# Antibody mutations against a Butyrivibrio nucleotidyltransferase domain

Our target was a polymerase beta nucleotidyltransferase domain-containing protein from Butyrivibrio: MMIATKYSIKEIKDMVRSLVEKYSADGAVIFGSYARGDATEDSDIDVMIIGGQYFDPTDVFCIADELYDISGKQVDVYEEREIDRNSEFFRNILKDGVKV

We started from this antibody Fv, with heavy (H:) and light (L:) chains each numbered sequentially: VH: EVKLHQSGAELVNPGASVKISCKAPGYFSTSKSMEWVKQRPGHGLEWIGEIIIKSGKTNYNEKFKDKATFTADTSSNTAYMQLSSLTSDDSAVYYCAKLTNDYWGQGTTVTVSS VL: DIELTQSPSSMYASLGERVTITCKASQDLVYYLNWFQQKPGKSPKTLIYHALVLNDGVPSRFSGSGSGQDYSLIISSLEFEDMGIYYCLQSLGTTKTFGGGTKLELK

Predicted structure:
């Protein structure tokens, strides 16, 4: 059952930051409605992991599972190498996103 | 809240060694690297390298591999950098840092007397 | 090692002026480039993460641009508190390297 709760951007950052640290990623960028400031109680959490040199890309599945468990929200978690770096989508995540 | 607190300024003789500490309470619990950065007066920033705190595994900038030695003590939440065989070129401000998280120590000034 | 060429090494600018600082890399950084500001007697602080992402608490007049080997930091309208030294950093390589720095002085 999904939780109908609207988190603050700070709450989302704190959850994601703990996972970034746990899985040895360089960082993360929150995007989507929480980054734009127009999230609702039903909004997903959208996160792009900046994995870096020491990150195992398969850990993105673990991050997604744990973030779901912590937040009770649907989550979309990508590692940046999964996304076409030449796409407008990728550049908009970076331009409009919020650093964790 | 993460705060990196470094040991105080050092005045040392050429040829000596110095060990700079970086106390990082609340940082070591989640396994992190600690990075070290050198800044000479009028010269900008140089990355010295990093240590993976839990494993002790190190990655040095080749320029500093014979100069710097990193250690970490998880029981005291403290990372260390030892600089050996000091010369005047080693006179600088040294920072411990985690660059991706914008965590910086306050800096430790090392002055090697002539 | 990945080389960064930061330009200019120093510059004078007036309040309200648009300022652009560039950082050219010896290879594609795939956005693994950060921008830092350092004021006298202070530790550096991050302005831009991963080429384009504005760090928390950084005024919106700052922005990053670029891709590949060519990146820029832009201050859309210079304010007095923006004086200081600016550095780029690449974090793609095993050895991280800083650009040479840009000293920004009030005209």
């Amino acid at each position: 059952m999904m939780i109908a709760t609207k988190y603050s951007i700070k709450e989302i950052k704190d959850m994601v930051r703990s996972l970034v640290e746990k899985y040895s990623a360089d960082g993360a960028v929150i995007f989507g409605s929480y980054a734009r400031g127009d999230a609702t109680e039903d909004s997903d959490i959208d996160v792009m992991i900046i994995g870096g040199q020491y990150f195992d890309p398969t850990d993105v599945f673990c991050i997604a599972d744990e973030l779901y468990d912590i937040s009770g929200k649907q989550v979309d978690v990508y590692e940046e190498r999964e996304i076409d770096r030449n796409s407008e989508f990728f550049r908009n995540i970076l331009k409009d996103g919020v650093k964790v | 809240e993460v705060k990196l607190h470094q040991s105080g300024a050092e005045l040392v003789n050429p040829g000596a060694s110095v060990k700079i500490s970086c106390k990082a309470p609340g940082y070591f619990s989640t396994s992190k690297s600690m990075e070290w950065v050198k800044q000479r007066p009028g010269h900008g920033l140089e990355w010295i390298g990093e240590i993976i705190i839990k494993s002790g595994k190190t990655n040095y900038n080749e320029k500093f591999k014979d100069k710097a030695t990193f250690t970490a003590d998880t029981s005291s939440n403290t990372a260390y950098m030892q600089l050996s065989s000091l010369t005047s070129d080693d006179s600088a401000v040294y920072y411990c840092a985690k660059l991706t998280n914008d965590y910086w120590g306050q800096g430790t000034t090392v002055t090697v007397s002539s | 090692d990945i080389e960064l060429t930061q330009s200019p090494s120093s510059m004078y600018a007036s309040l309200g002026e648009r300022v652009t600082i560039t950082c050219k890399a010896s290879q594609d950084l795939v956005y693994y480039l950060n921008w830092f500001q350092q004021k006298p007697g202070k530790s550096p602080k991050t302005l831009i993460y991963h080429a384009l992402v504005l760090n928390d608490g950084v005024p919106s007049r700052f922005s990053g641009s670029g891709s590949g080997q060519d990146y820029s930091l832009i201050i859309s309208s210079l304010e007095f508190e923006d004086m200081g030294i600016y550095y780029c950093l690449q974090s793609l390589g095993t050895t991280k390297t800083f650009g040479g720095g840009t000293k920004l002085e009030l005209k």

Every structure and change in binding you will meet here was predicted, and none was measured.

## 1. H:Tyr103 and L:Leu92

We began with H:Tyr103 to Phe and L:Leu92 to Ala, and computed binding went down sharply. The mutant could not be placed reliably on the target. Yet the tyrosine, in CDR-H3, had only grazed the target's Arg17, and the leucine, in CDR-L3, had no lasting contact, so the contacts left this loss unexplained.

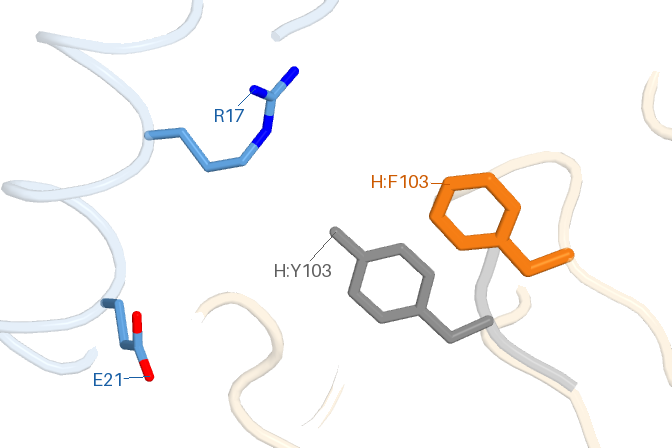
H:Tyr103 to Phe near target Arg17 and Glu21, with the old side chain gray, the new one orange and the target's residues blue. The close-ups each come from a single predicted structure, whose polar contacts are dashed; only those that persist from model to model count as bonds in the text.

## 2. L:Tyr32 and L:Gly93

With L:Tyr32 to Gly and L:Gly93 to Lys, computed binding fell a long way. Consider what that CDR-L1 tyrosine had done: it lay against the target's Ile50, Gly52 and Glu80, and hydrogen-bonded to Glu80 and the Gly52 backbone. Glycine merely brushed Arg85, and the lysine found no steady partner. The antibody shifted, and new contacts, including a salt bridge from H:Lys98 to target Asp26, apparently could not compensate.

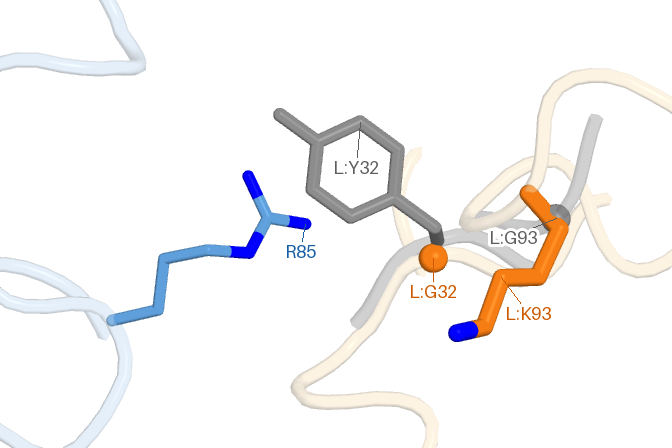
L:Tyr32 to Gly and L:Gly93 to Lys near target Arg85, with the old binder laid onto the new pose.

## 3. L:Tyr49 and L:Val53

L:Tyr49 to Met, paired with L:Val53 to Gly, sent computed binding far down. The framework tyrosine had rested on target Ile50 and Lys99, and the CDR-L2 valine on Leu94 and Lys99. No dependable complex emerged, perhaps because a flexible chain and a bare backbone covered that greasy surface poorly.

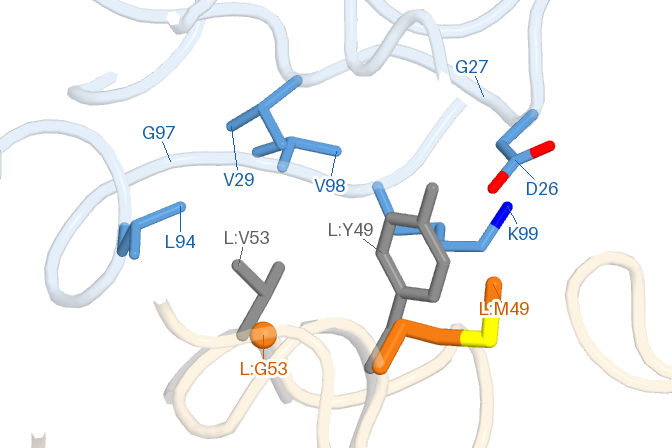
L:Tyr49 to Met and L:Val53 to Gly, overlaid on the earlier pose near target Asp26, Leu94 and Lys99.

## 4. L:Tyr32 and L:Asp56

Next came L:Tyr32 to Trp and L:Asp56 to Tyr, and computed binding dropped steeply, leaving the pose uncertain. Tryptophan is aromatic too, but it is larger and lacks the hydroxyl suited to target Glu80. Meanwhile, position 56 in CDR-L2 gave up the charge behind its salt bridge with target Lys13. Either mutation could have been responsible.

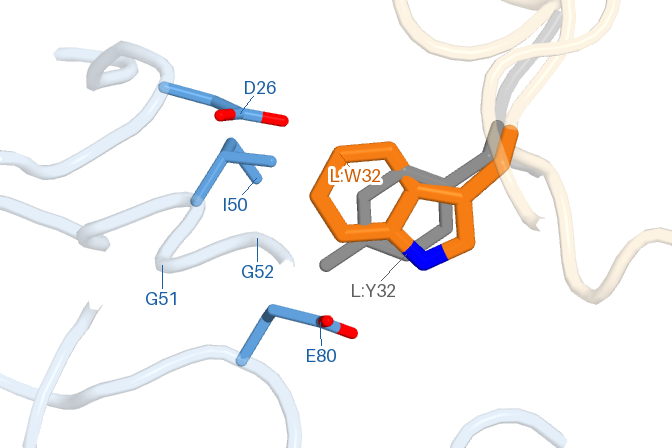
L:Tyr32 to Trp, overlaid on the earlier pose near target Ile50, Gly52 and Glu80.

## 5. H:Ser55

H:Ser55 to Asn, on its own, took computed binding down heavily. This CDR-H2 serine had made no steady contact with the target, yet the mutant had no trustworthy pose. The contacts offered no explanation.

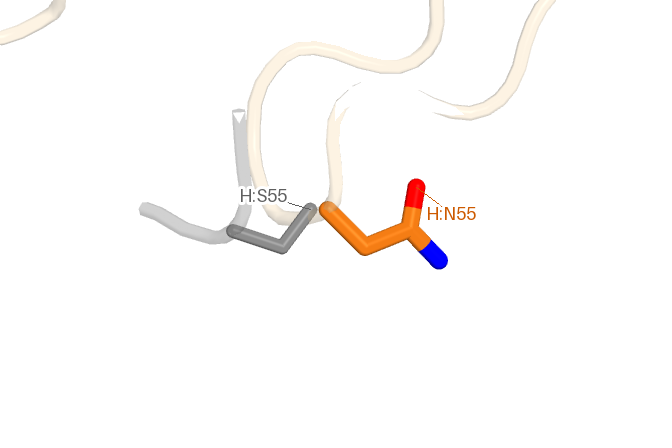
H:Ser55 to Asn, with no target residue close enough to be drawn.

## 6. L:Leu52

For L:Leu52 to Thr, computed binding went far down, and the model could not settle on a complex. The CDR-L2 leucine had leaned on Leu94 and Lys95 in a target helix. Remember that most of a lysine side chain is hydrocarbon, so the shorter, more polar threonine probably suited both neighbours less well.

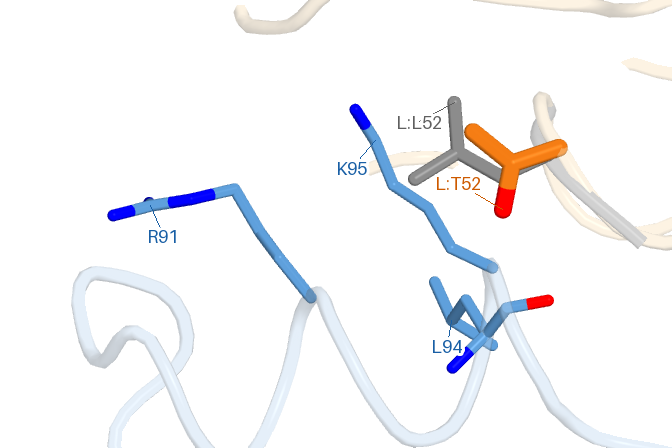
L:Leu52 to Thr, overlaid on the earlier pose near target Arg91, Leu94 and Lys95.

## 7. L:Tyr49

L:Tyr49 to Asn also brought a large fall in computed binding, with no reliable pose. This time the tyrosine was changed alone, so we could assign the loss to it. A small amide presumably could not replace a broad ring against target Ile50 and Lys99.

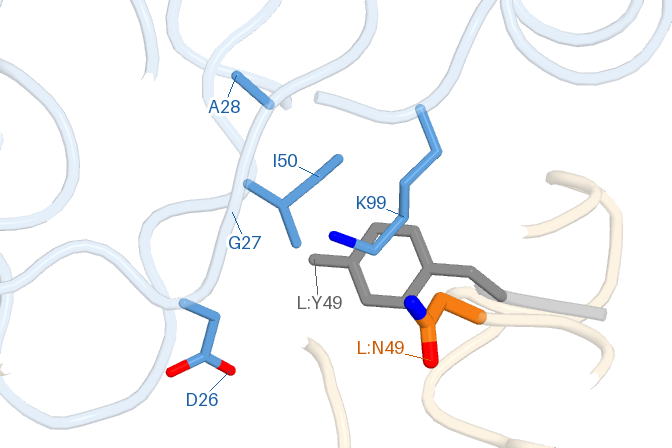
L:Tyr49 to Asn, overlaid on the earlier pose near target Asp26, Ile50 and Lys99.

## 8. H:Thr100 and L:Asn55

With H:Thr100 to Ser and L:Asn55 to Asp, computed binding went up, and this mutant became the best design so far. In CDR-H3, serine did what threonine had done: it sat against target Asp26, hydrogen-bonded to that residue's backbone, and used its own backbone to bond to Lys99. The CDR-L2 aspartate, like the asparagine, only skimmed Lys99. Opposite charges may have helped there, but the unchanged contacts did not tell us which mutation mattered.

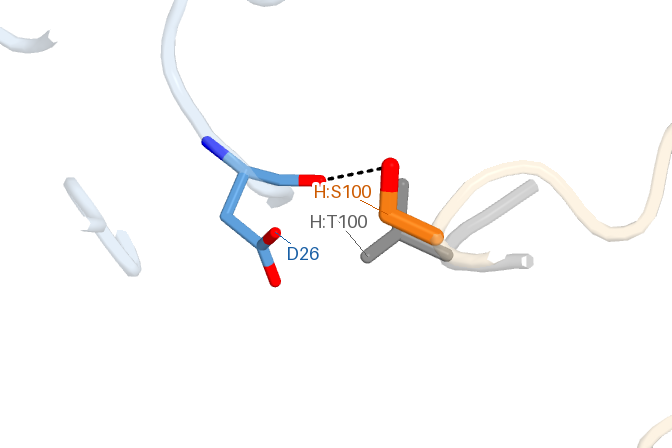
H:Thr100 to Ser beside target Asp26.

## 9. H:Ile52 and H:Asn101

H:Ile52 to Thr together with H:Asn101 to Phe left computed binding about level, so we kept neither. Position 52, in CDR-H2, had no steady contact before or after. In CDR-H3, the asparagine had scarcely reached target Glu21, whereas phenylalanine lay along Arg17, Val20 and Glu21. H:Lys32, though, lost touch with target Ser24, and gains and losses may have cancelled.

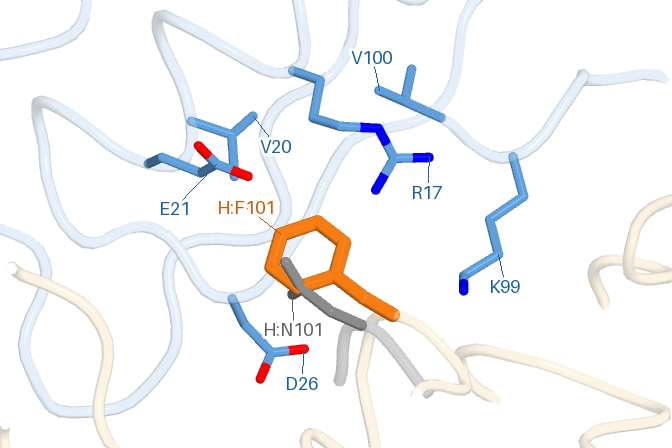
H:Asn101 to Phe near target Arg17, Val20 and Glu21.

## 10. H:Tyr103 and L:Val53

After H:Tyr103 to Glu and L:Val53 to Tyr, computed binding was far lower and the pose was in doubt. You might have expected glutamate to suit the nearby target Arg17, but we saw no sign of a benefit. Tyrosine may have been too bulky for the valine's place against target Leu94 and Lys99, though we could not separate the two effects.

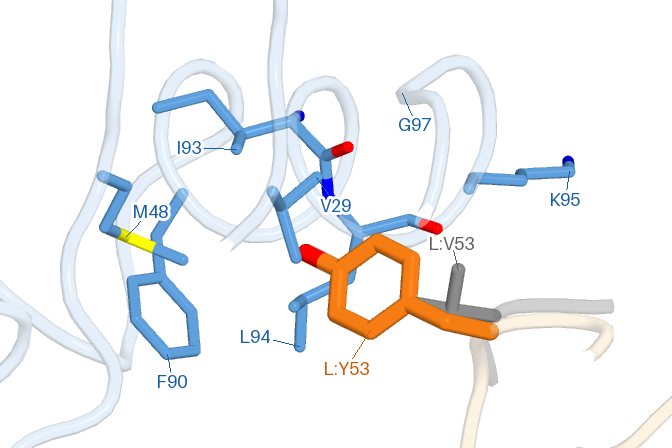
L:Val53 to Tyr, overlaid on the earlier pose near target Phe90, Leu94 and Lys95.

## 11. L:Tyr49 and L:His50

Computed binding plunged with L:Tyr49 to Arg and L:His50 to Ala, and no convincing complex formed. In the best design so far, the tyrosine also hydrogen-bonded to target Asp26 and the Gly27 backbone, while the CDR-L2 histidine covered Ile50 and Leu94. The mutant removed both rings from this hydrophobic patch and put a positive charge near target Lys99, and either could have hurt.

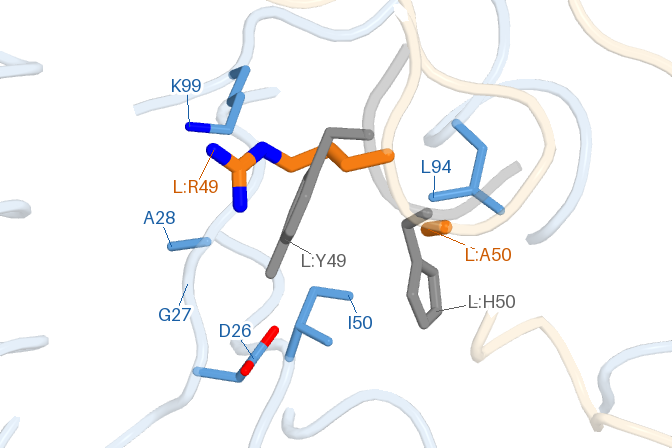
L:Tyr49 to Arg and L:His50 to Ala, overlaid on the earlier pose near target Asp26, Ile50, Leu94 and Lys99.

## 12. H:Thr30 and L:Tyr32

We then tried H:Thr30 to Glu with L:Tyr32 to Gly, and computed binding went down a great deal, with no dependable pose. The CDR-H1 threonine had lightly touched target Glu21, which a glutamate might repel. Glycine again removed the ring and hydroxyl that engaged target Ile50, Gly52 and Glu80. That tyrosine looked important, although we never changed it alone.

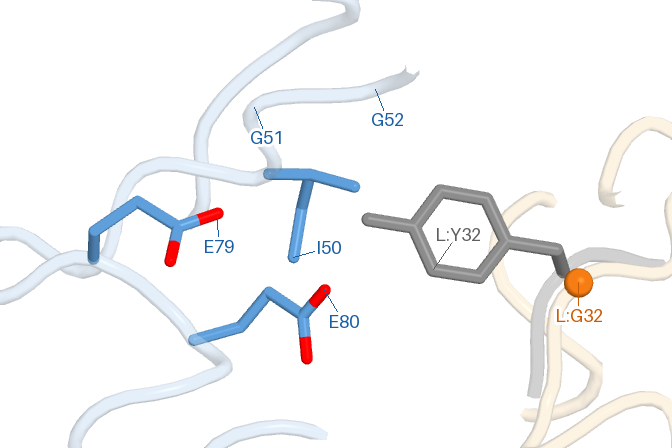
L:Tyr32 to Gly, overlaid on the earlier pose near target Ile50, Gly52 and Glu80.

## 13. H:Asn59 and L:Leu54

H:Asn59 to Lys and L:Leu54 to Ala lowered computed binding greatly. In CDR-H2, the lysine traded a glancing contact with target Tyr54 for a hydrogen bond to Gln53. In CDR-L2, the leucine had no steady contact and the alanine just grazed Lys99. But notice that L:Tyr49 lost its hydrogen bond to target Asp26, so the leucine may have been supporting the loop from behind.

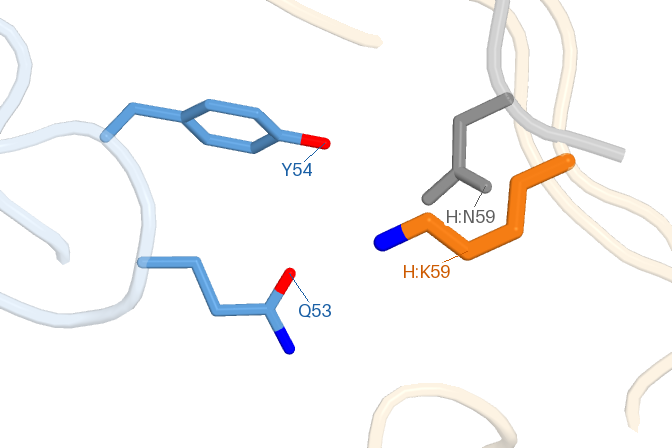
H:Asn59 to Lys beside target Gln53 and Tyr54.

## 14. H:Ser100

When we made H:Ser100 to Thr, computed binding went down. Threonine still touched target Asp26, but the hydrogen bonds to the Asp26 backbone and to Lys99 were gone. Because this reversed just one mutation from mutant 8, it showed that serine was favored here, perhaps because threonine's extra methyl group fitted awkwardly.

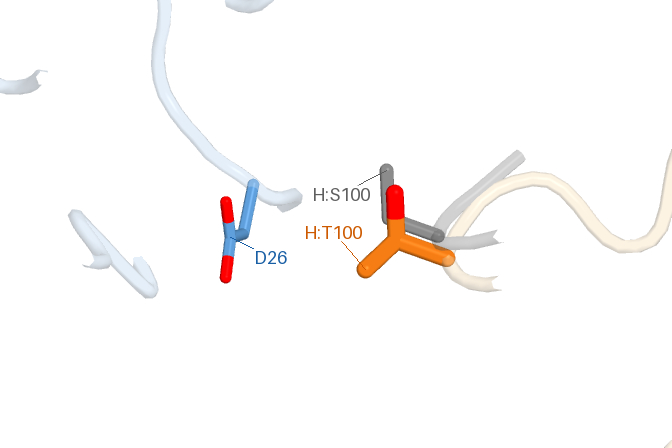
H:Ser100 to Thr beside target Asp26.

## 15. H:Tyr103 and L:Val53

The pair H:Tyr103 to Lys and L:Val53 to Trp drove computed binding far down and left the pose unresolved. Lysine brought a like charge toward target Arg17, and tryptophan brought great bulk toward Leu94 and Lys99. Every mutant altering either position had fared badly, but always with a second mutation, so the blame stayed uncertain.

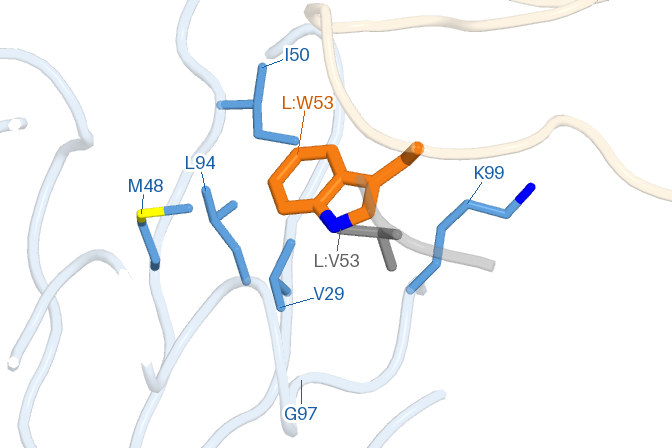
L:Val53 to Trp near target Ile50, Leu94 and Lys99.

## 16. H:Lys32

With H:Lys32 to Ser, computed binding rose, and we carried this mutant forward as the best design so far. The CDR-H1 lysine had touched and hydrogen-bonded to target Ser24. Serine stayed against Ser24 and hydrogen-bonded to Glu21 through both its side chain and its backbone. The shorter residue probably let the loop approach that helix more snugly.

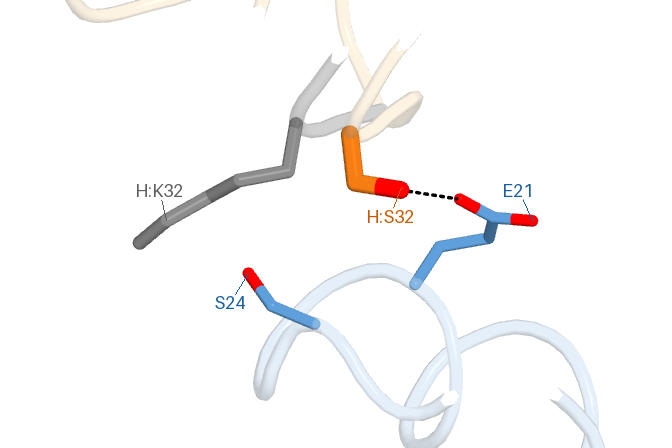
H:Lys32 to Ser beside target Glu21 and Ser24.

## 17. H:Ile52

H:Ile52 to Thr, now alone, brought computed binding down. In the best design so far, the isoleucine rested on target Tyr54, and threonine lost that contact. H:Ser32 also let go of Glu21 and Ser24, although L:Thr94 gained a hydrogen bond to target Gln53. In mutant 9 the isoleucine had no steady contact to lose, which may be why the same mutation seemed tolerated there.

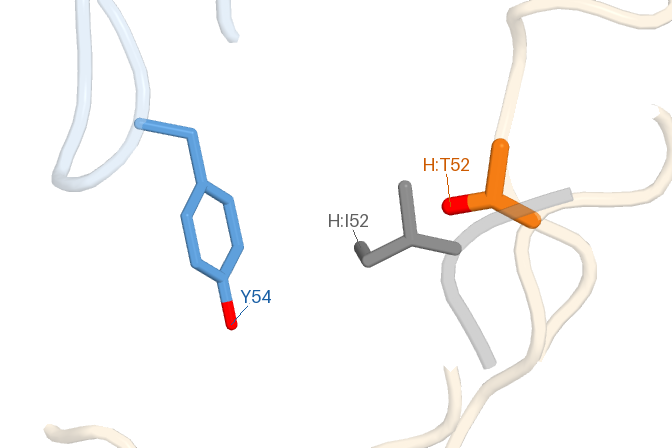
H:Ile52 to Thr near target Tyr54.

## 18. H:Ser31 and H:Ser100

Computed binding declined with H:Ser31 to Lys and H:Ser100 to Thr. The CDR-H1 lysine turned a faint contact with target Glu21 into a salt bridge, and L:Asp55 gained one with Lys99, while H:Ser32 slipped off Ser24. Threonine kept serine's contacts this time, so lost hydrogen bonds could not be the whole reason it fared worse. The new salt bridges were evidently not enough.

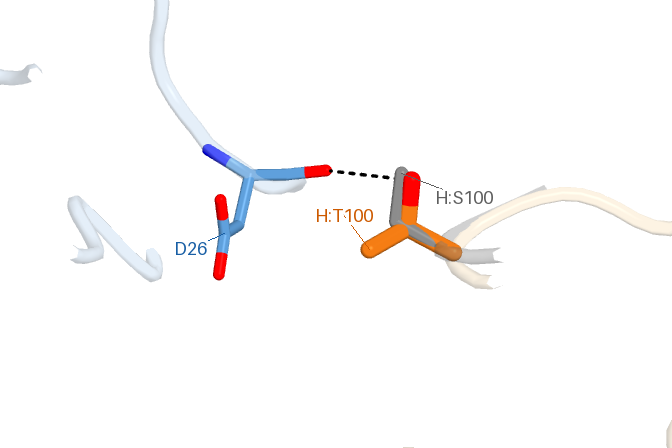
H:Ser100 to Thr next to target Asp26.

## What this target wants

The best design overall was mutant 16, carrying H:Lys32 to Ser, H:Thr100 to Ser and L:Asn55 to Asp. Its computed binding was far above that of the starting design, and its interface was confidently predicted.

Here is its sequence: VH: EVKLHQSGAELVNPGASVKISCKAPGYFSTSSSMEWVKQRPGHGLEWIGEIIIKSGKTNYNEKFKDKATFTADTSSNTAYMQLSSLTSDDSAVYYCAKLSNDYWGQGTTVTVSS VL: DIELTQSPSSMYASLGERVTITCKASQDLVYYLNWFQQKPGKSPKTLIYHALVLDDGVPSRFSGSGSGQDYSLIISSLEFEDMGIYYCLQSLGTTKTFGGGTKLELK

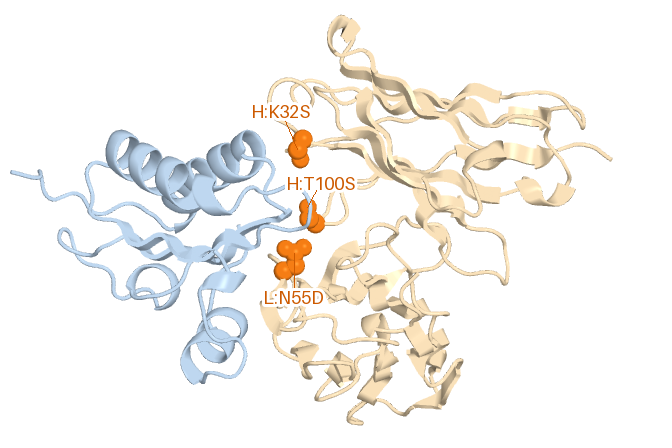
The whole final complex, with the target pale blue, the binder pale orange and the side chains that differ from the start as orange spheres.

So what did the predictions favor? On the light chain, they favored keeping the cover over the target's Ile50, Phe90 and Leu94 and the neighbouring lysines. That meant tyrosines at L:32 and L:49, whose rings covered Ile50 while their hydrogen bonds reached Glu80 and Asp26 respectively, and a sizeable aliphatic residue at L:52. L:Tyr49 and L:Leu52 had the firmest support, since each was changed alone. L:His50, L:Val53 and the salt bridge from L:Asp56 to target Lys13 were tested only in pairs, and L:Val30 and L:Tyr31, against target Arg85, were never varied.

On the heavy chain, the predictions favored small hydrogen-bonding side chains: serine at H:32 for target Glu21, and serine at H:100 for Asp26. Target Tyr54 was met by the hydrophobic H:Ile52 and by a hydrogen bond from the unchanged H:Glu50.

They argued against stripping the light-chain rings, putting small polar residues on the hydrophobic patch and, less certainly, changing the size of L:Val53. An added hydrogen bond or salt bridge did not guarantee better computed binding, and even a residue with no steady contact, such as H:Ser55, was not necessarily free to change.